User: The target is a DUF6795 domain-containing protein from Microbulbifer: MQKKHKFKLFLISFLLIAISPGGTNAMASFNPFKACTFSEMKIKLTLNGEPVSGAKITRSIQWQKEWIDTFTSDEDGIAVLPAKFSNSLTQVLPVEFVVSQAIDVSYENKNYEVWVYAKRSPGENSEMGKPLNLTCELTDETRLEEIFDSALLTSCQFN
The starting binder is a nanobody: QVQLQESGGGLVQPGGSLRLSCAASGFTFSDYALYWVRQAPGEGREWVSVIRVDGDKKYYADSVKGRFTIARDNVKNTLYLLMDSLKSDDTAVYYCAADPERYLFRDPYFHWGQGTQVTVSS

Folding the sequences together gives this model.
């Protein structure tokens, strides 16, 4: 590929090919303009073993600036936090991909930190090398774990 | 200029104790989460402990829980690691590190100390 003369053309063509629902995973995995900043997470909340319904779940995602969204646990204590992707234009800046992730649960005027991690790869499920399915007993203490070469603070068990 | 300086390492027998200190300057110490990280020869880094801005929030790796205690003194800008019941597996260079509370574990933006050697040997 000629660097100077075809770069502009390929950028335009590349943008027109974006977004193909149900496409192949290999194509989505190598899109340089699409980075997963937080993989999809299924979380089940319990308090003394009982499902926690109506808890506020706050997700914080930070790469250069903070992005926050919120979820509410259902009658079974379950919430599904959809995968979050960043604007690919900000990814071409000369900074390493390191995304701070936090999940906080607010229930009955108490706050619980259930997940604090740094995602170091833009691939989906790169946090643990598998889908994020967690059970978080709110009476459990937060512990320090290591996944790959990154520390994890969590009170949750992985399924 | 940011500086972190570890001290208190040395040679100790198994079952012994050491206290590590990390003196900090050049940043607002009380706004940072503080860490101890160790690296044994030929191995990767192992996260040992973290203390949050709220100094009551302390976390430990399972390998050291119950034996090590992390503490911070925001008046003296000093981080501590009290190590009890030391084992040969605790032999490593110990580093302190600091990162803003909301950017925990962001390696490229950590302020790192220079390390202190701890050797546990009979």
């Amino acid at each position: 590929m000629q660097k100077k003369h075809k770069f502009k053309l390929f950028l335009i063509s590349f943008l027109l090919i974006a977004i193909s629902p149900g496409g192949t995973n290999a194509m989505a995995s190598f899109n340089p303009f699409k980075a997963c900043t937080f993989s999809e997470m299924k979380i089940k909340l319990t308090l003394n073993g009982e499902p926690v319904s109506g808890a506020k779940i706050t997700r914080s995602i930070q790469w250069q600036k903070e992005w926050i969204d919120t979820f509410t646990s259902d009658e079974d204590g379950i919430a599904v936090l959809p995968a979050k992707f960043s604007n690919s234009l900000t990814q071409v800046l000369p900074v390493e991909f390191v995304v701070s992730q936090a999940i906080d649960v607010s229930y009955e005027n108490k706050n619980y930190e259930v997940w604090v991690y740094a995602k170091r790869s833009p691939g989906e499920n790169s946090e643990m090398g598998k889908p994020l399915n967690l059970t978080c007993e709110l009476t459990d203490e937060t512990r320090l774990e290591e996944i790959f070469d990154s520390a994890l603070l969590t009170s949750c068990q992985f399924n | 200029q940011v500086q972190l300086q570890e001290s208190g390492g040395g040679l100790v027998q198994p079952g012994g104790s050491l206290r590590l200190s990390c003196a900090a300057s050049g940043f607002t110490f009380s706004d940072y989460a503080l860490y101890w990280v160790r690296q044994a020869p030929g191995e990767g880094r192992e996260w040992v402990s973290v203390i949050r801005v709220d100094g009551d929030k302390k976390y430990y790796a399972d390998s050291v829980k119950g034996r090590f205690t992390i503490a911070r003194d925001n008046v003296k800008n000093t981080l501590y690691l009290l190590m009890d019941s030391l084992k040969s597996d605790d032999t490593a260079v110990y580093y302190c590190a600091a990162d803003p509370e909301r950017y925990l574990f962001r390696d490229p933006y950590f302020h790192w100390g220079q390390g202190t050697q701890v050797t546990v040997s009979s």
Where do they meet?

Expert: Mostly along the target's strands. Numbering each chain sequentially, the binder's framework W47 lies against target E146 and A151. In CDR2, R52 forms a salt bridge with target E113, while V50 and Y59 meet target L153. In CDR3, F105 rests on target V116, A151 and L153, and R106 and P108 reach target loop residues V98 and E96. All structures and binding outcomes here are computed; none is measured.

User: Is the V53->I/F110->I variant a stronger or weaker binder than the start?

Expert: Stronger, by prediction, so both swaps carry forward. Neither position, in CDR2 and CDR3 respectively, steadily touches the target before or after. Elsewhere, binder R106 gains a hydrogen bond to target S100, and binder D107 a salt bridge with target R120. The effect may be indirect, and neither swap can be credited alone.

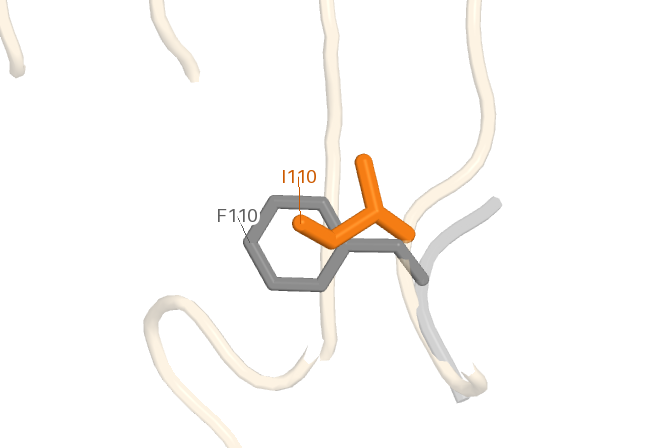
F110->I is shown with the old side chain gray and the new one orange; target residues, otherwise blue, are too distant to appear. Throughout, dashed lines are the polar contacts of just the one model drawn; the description keeps to bonds found in a majority of the models.

User: Say whether Y103->D raises binding.

Expert: It doesn't; predicted binding falls sharply. In CDR3, Y103 only grazes target Q62 and S100, yet with a short, charged aspartate the binder has no reliable placement. Those light contacts don't explain so large a loss.

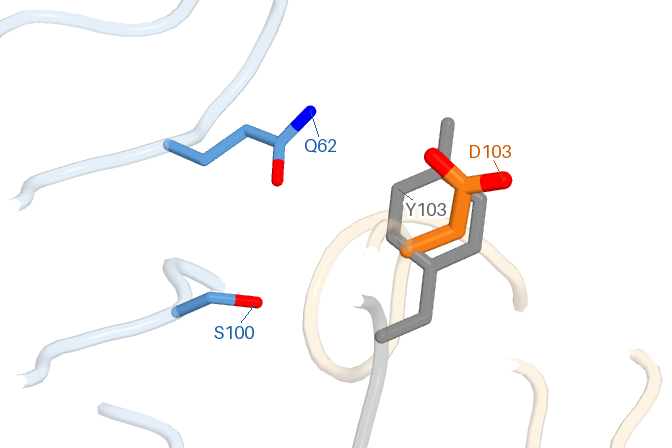
Y103->D is overlaid on the earlier pose beside target Q62 and S100.

User: Does F105->Y enhance affinity over the best design so far?

Expert: No, predicted affinity is greatly diminished. F105 sits against target A151 and L153, whereas tyrosine meets target Q64 in a shifted pose. The added hydroxyl probably suits that nonpolar patch poorly.

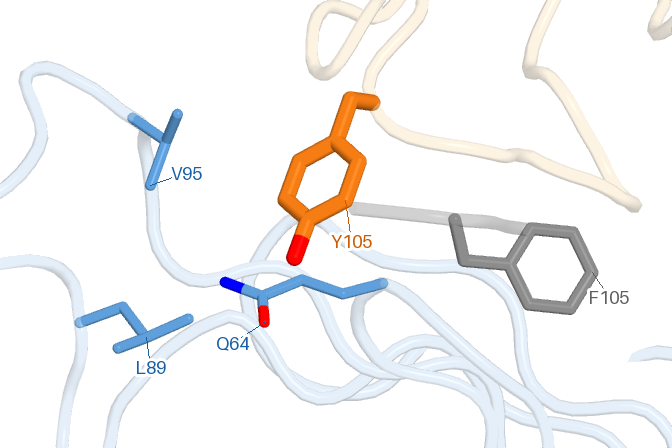
F105->Y is shown in the new pose with target Q64, L89 and V95.

User: What happens to binding with F105->W/R106->N?

Expert: It is predicted to deteriorate badly. Beforehand, F105 covers the nonpolar patch, and R106 hydrogen-bonds to target S100 and the backbone of target Q62 and V98. The variant has no dependable pose, and the two swaps' effects can't be separated.

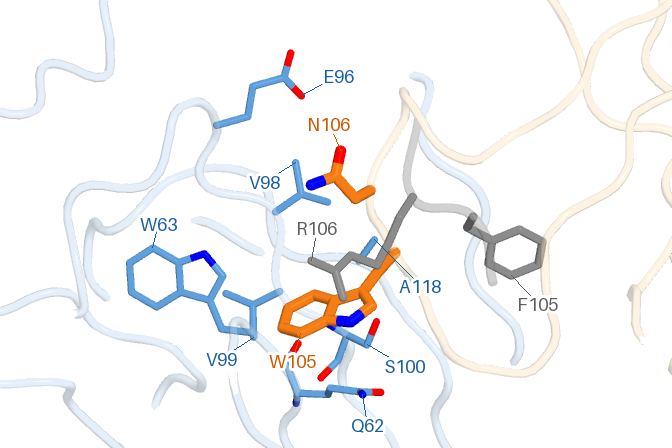
F105->W/R106->N is overlaid on the earlier pose near target Q62, V98, S100 and A118.

User: Does Y103->T weaken or strengthen the binder's grip?

Expert: It weakens the modelled grip. Threonine makes a hydrogen bond to target S100, which tyrosine only brushes, but the binder shifts and its F105 leaves target A151 and L153. The new bond apparently doesn't repay the lost packing.

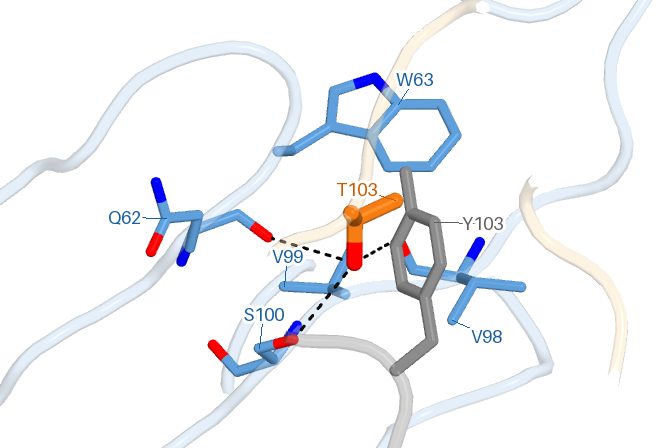
Y103->T is shown in the new pose with target Q62, V98 and S100.

User: Is Y59->H/Y103->W stronger or weaker than the best design so far?

Expert: Much weaker, as computed. Binder Y59 lies against target T142 and L153, and histidine is smaller and more polar, while tryptophan adds bulk at 103. Either could hurt, but no trustworthy pose emerges to show how.

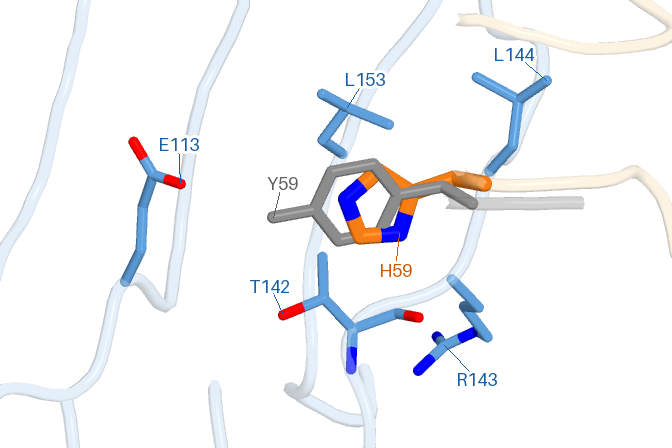
Y59->H appears with target E113, T142, L144 and L153.

User: Say whether R102->N raises binding.

Expert: It doesn't; it lowers predicted binding steeply. This CDR3 arginine only skims target Q62 and S100, yet the asparagine variant can't be placed with confidence. The contacts offer no explanation.

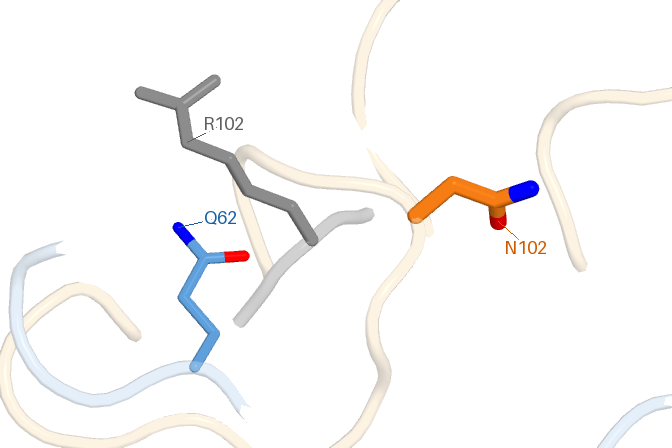
R102->N appears beside target Q62.

User: Does L34->M/Y103->N show enhanced affinity?

Expert: No, computed affinity is much diminished. Position 34, in CDR1, has no steady target contact either way, and N103 loses tyrosine's light touch. The pose moves and binder F105 leaves target A151, as with threonine, suggesting that the ring at 103 helps position CDR3, though L34->M may contribute.

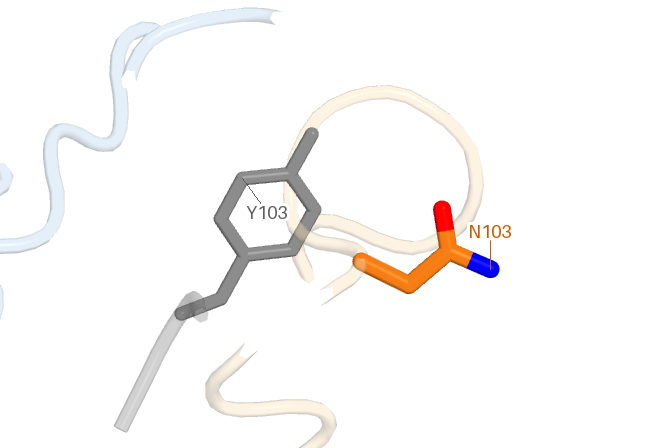
Y103->N is shown in the new pose, with no target residue near enough to draw.

User: What happens when the binder carries D99->S?

Expert: Predicted binding improves, and the swap joins V53->I/F110->I in the best design so far. Neither residue at this CDR3 position steadily contacts the target, so contacts don't explain the gain. Removing a charge might help the loop settle.

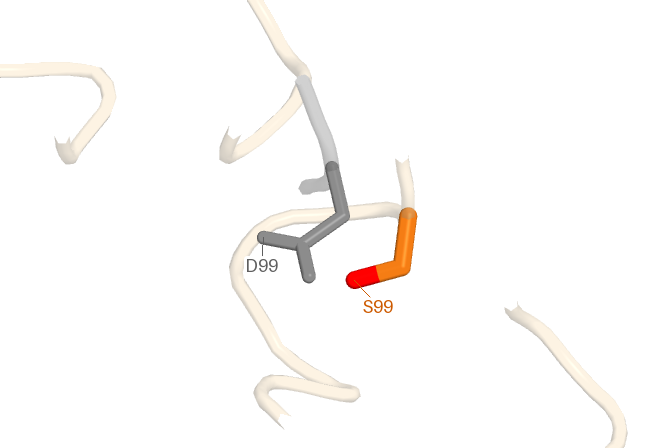
D99->S is shown with no target residue in drawing range.

User: Does R106->L/D107->I weaken or strengthen the grip?

Expert: It greatly weakens the predicted grip. Leucine touches target V98 and A118 but loses arginine's hydrogen bonds to target S100 and the nearby backbone. Isoleucine meets target D149, whereas aspartate grazes target V98. Nonpolar contact seems a poor substitute for those bonds, though either swap could be responsible.

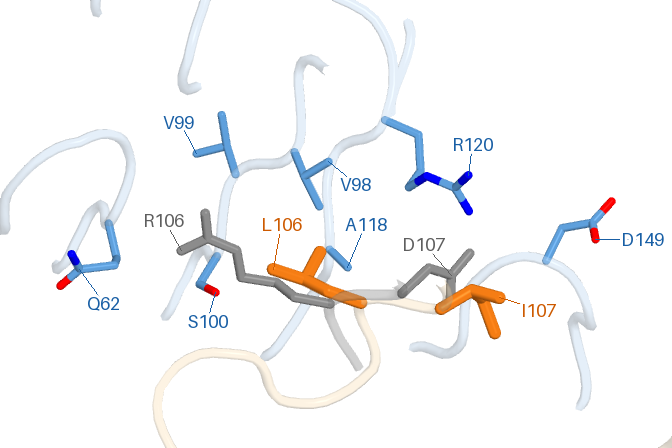
R106->L/D107->I appears with target V98, S100, A118 and D149.

User: Is R102->G/F105->M a stronger or weaker binder?

Expert: Far weaker in the prediction, with no reliable pose. In the best design so far, F105 nestles against target L144, A151 and L153. Methionine replaces its flat ring with a flexible chain, and glycine may loosen the loop; both could matter.

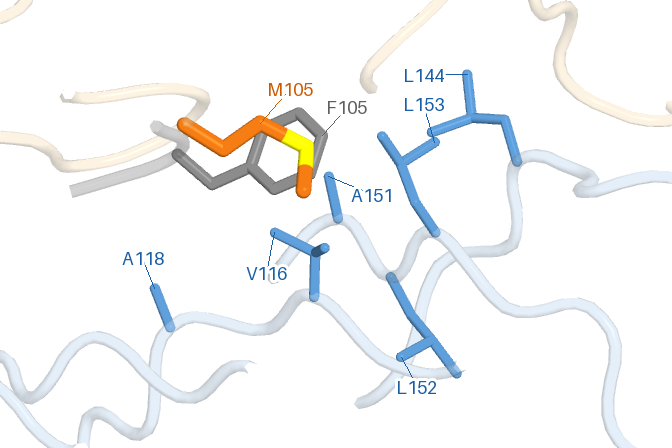
F105->M appears with target V116, L144, A151 and L153.

User: Say whether R102->E/Y103->F raises binding.

Expert: It doesn't; predicted binding is about flat, and the swaps aren't kept. Both new residues brush target Q62 and S100, like the old ones. In this pairing, neither the positive charge at 102 nor the hydroxyl at 103 seems essential.

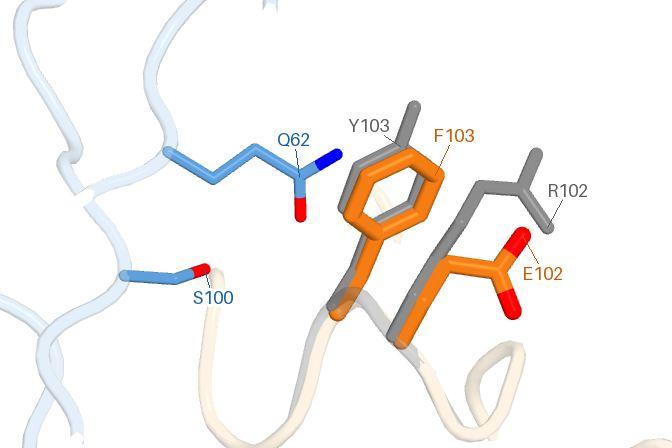
R102->E/Y103->F appears beside target Q62 and S100.

User: Does R102->Y/F105->L enhance affinity?

Expert: No, modelled affinity is diminished. Tyrosine turns a glancing contact with target Q62 into packing and a hydrogen bond, and leucine still reaches target A151 and L153, but binder R106 loses its bond to target S100. Leucine may cover the patch less well than phenylalanine, though its effect isn't isolated.

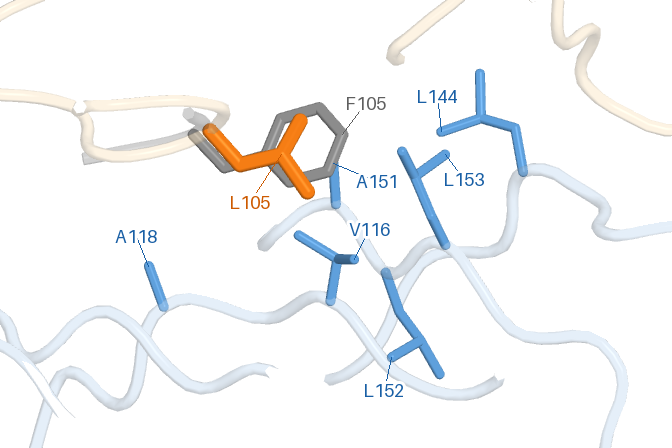
F105->L appears with target V116, L144, A151 and L153.

User: What happens to binding with L104->F/F105->W?

Expert: It is expected to deteriorate severely. F104 presses on target V116 and L153, which leucine only skims, but W105 sits at target E146 and A151, giving up target L144 and L153 as the binder shifts. Together, the larger side chains may crowd the patch.

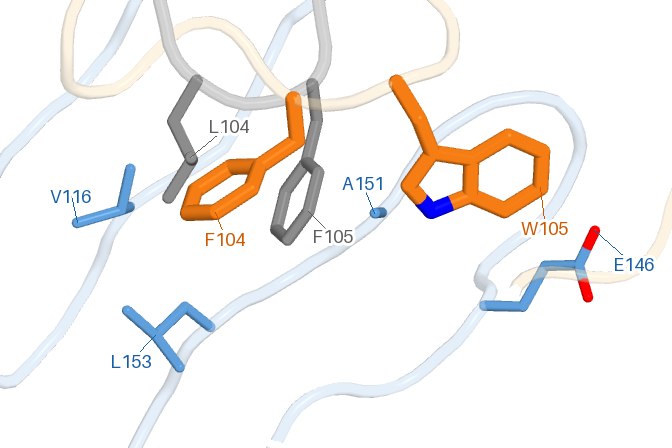
L104->F/F105->W is shown in the new pose with target V116, E146, A151 and L153.

User: Does R106->N/D107->E weaken or strengthen the grip?

Expert: It strengthens the predicted grip, and both swaps are kept. Asparagine drops arginine's bonds to the target backbone but retains contact with target V98 and, unlike leucine, the hydrogen bond to target S100. E107 lightly touches target V98 and R120, whose charge may attract it, and binder Y103 gains a hydrogen bond to target Q62. Neither swap earns sole credit, but the earlier F105->W/R106->N loss now looks more likely to stem from tryptophan.

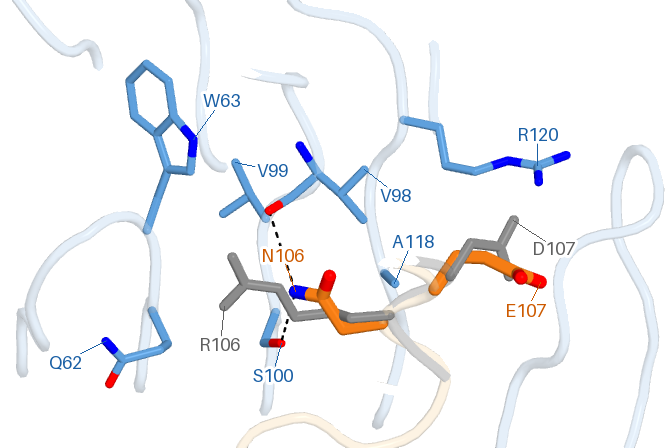
R106->N/D107->E appears with target Q62, V98, S100 and R120.

User: Which design is best overall?

Expert: V53->I/D99->S/R106->N/D107->E/F110->I, which has a confidently modelled interface and is predicted to bind far better than the start: QVQLQESGGGLVQPGGSLRLSCAASGFTFSDYALYWVRQAPGEGREWVSVIRIDGDKKYYADSVKGRFTIARDNVKNTLYLLMDSLKSDDTAVYYCAASPERYLFNEPYIHWGQGTQVTVSS

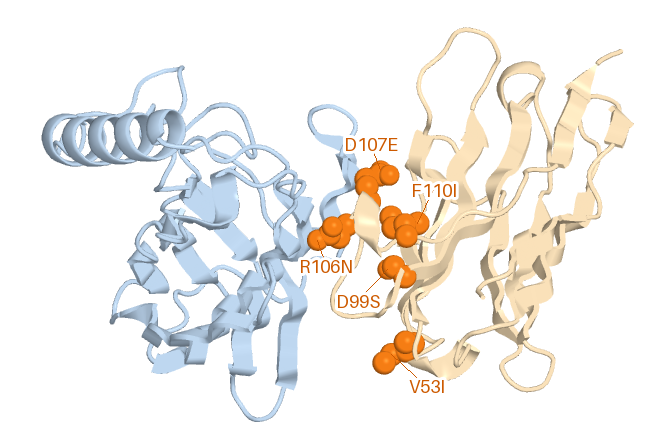
The whole complex shows the target in pale blue and the binder in pale orange, with changed side chains as orange spheres.

User: What does this target want from a binder?

Expert: The predictions favor phenylalanine at binder position 105, on the nonpolar patch of target V116, L144, A151, L152 and L153, with binder W47, V50, Y59 and L104 packed around it. Binder R52 pairs with target E113, and binder P108 rests on target E96 and V98.

Near target Q62 and S100, they favor a tyrosine-sized ring at binder 103 and a hydrogen-bonding side chain at 106, best as N106 paired with E107. Away from direct contact, they favor binder S99 and the I53/I110 pair.

They disfavor tyrosine at binder 105, small polar residues at 103, asparagine at 102, and a nonpolar pair at 106 and 107. Every variant that replaces F105 fares worse, and new contacts bring no predicted gain when that ring is displaced.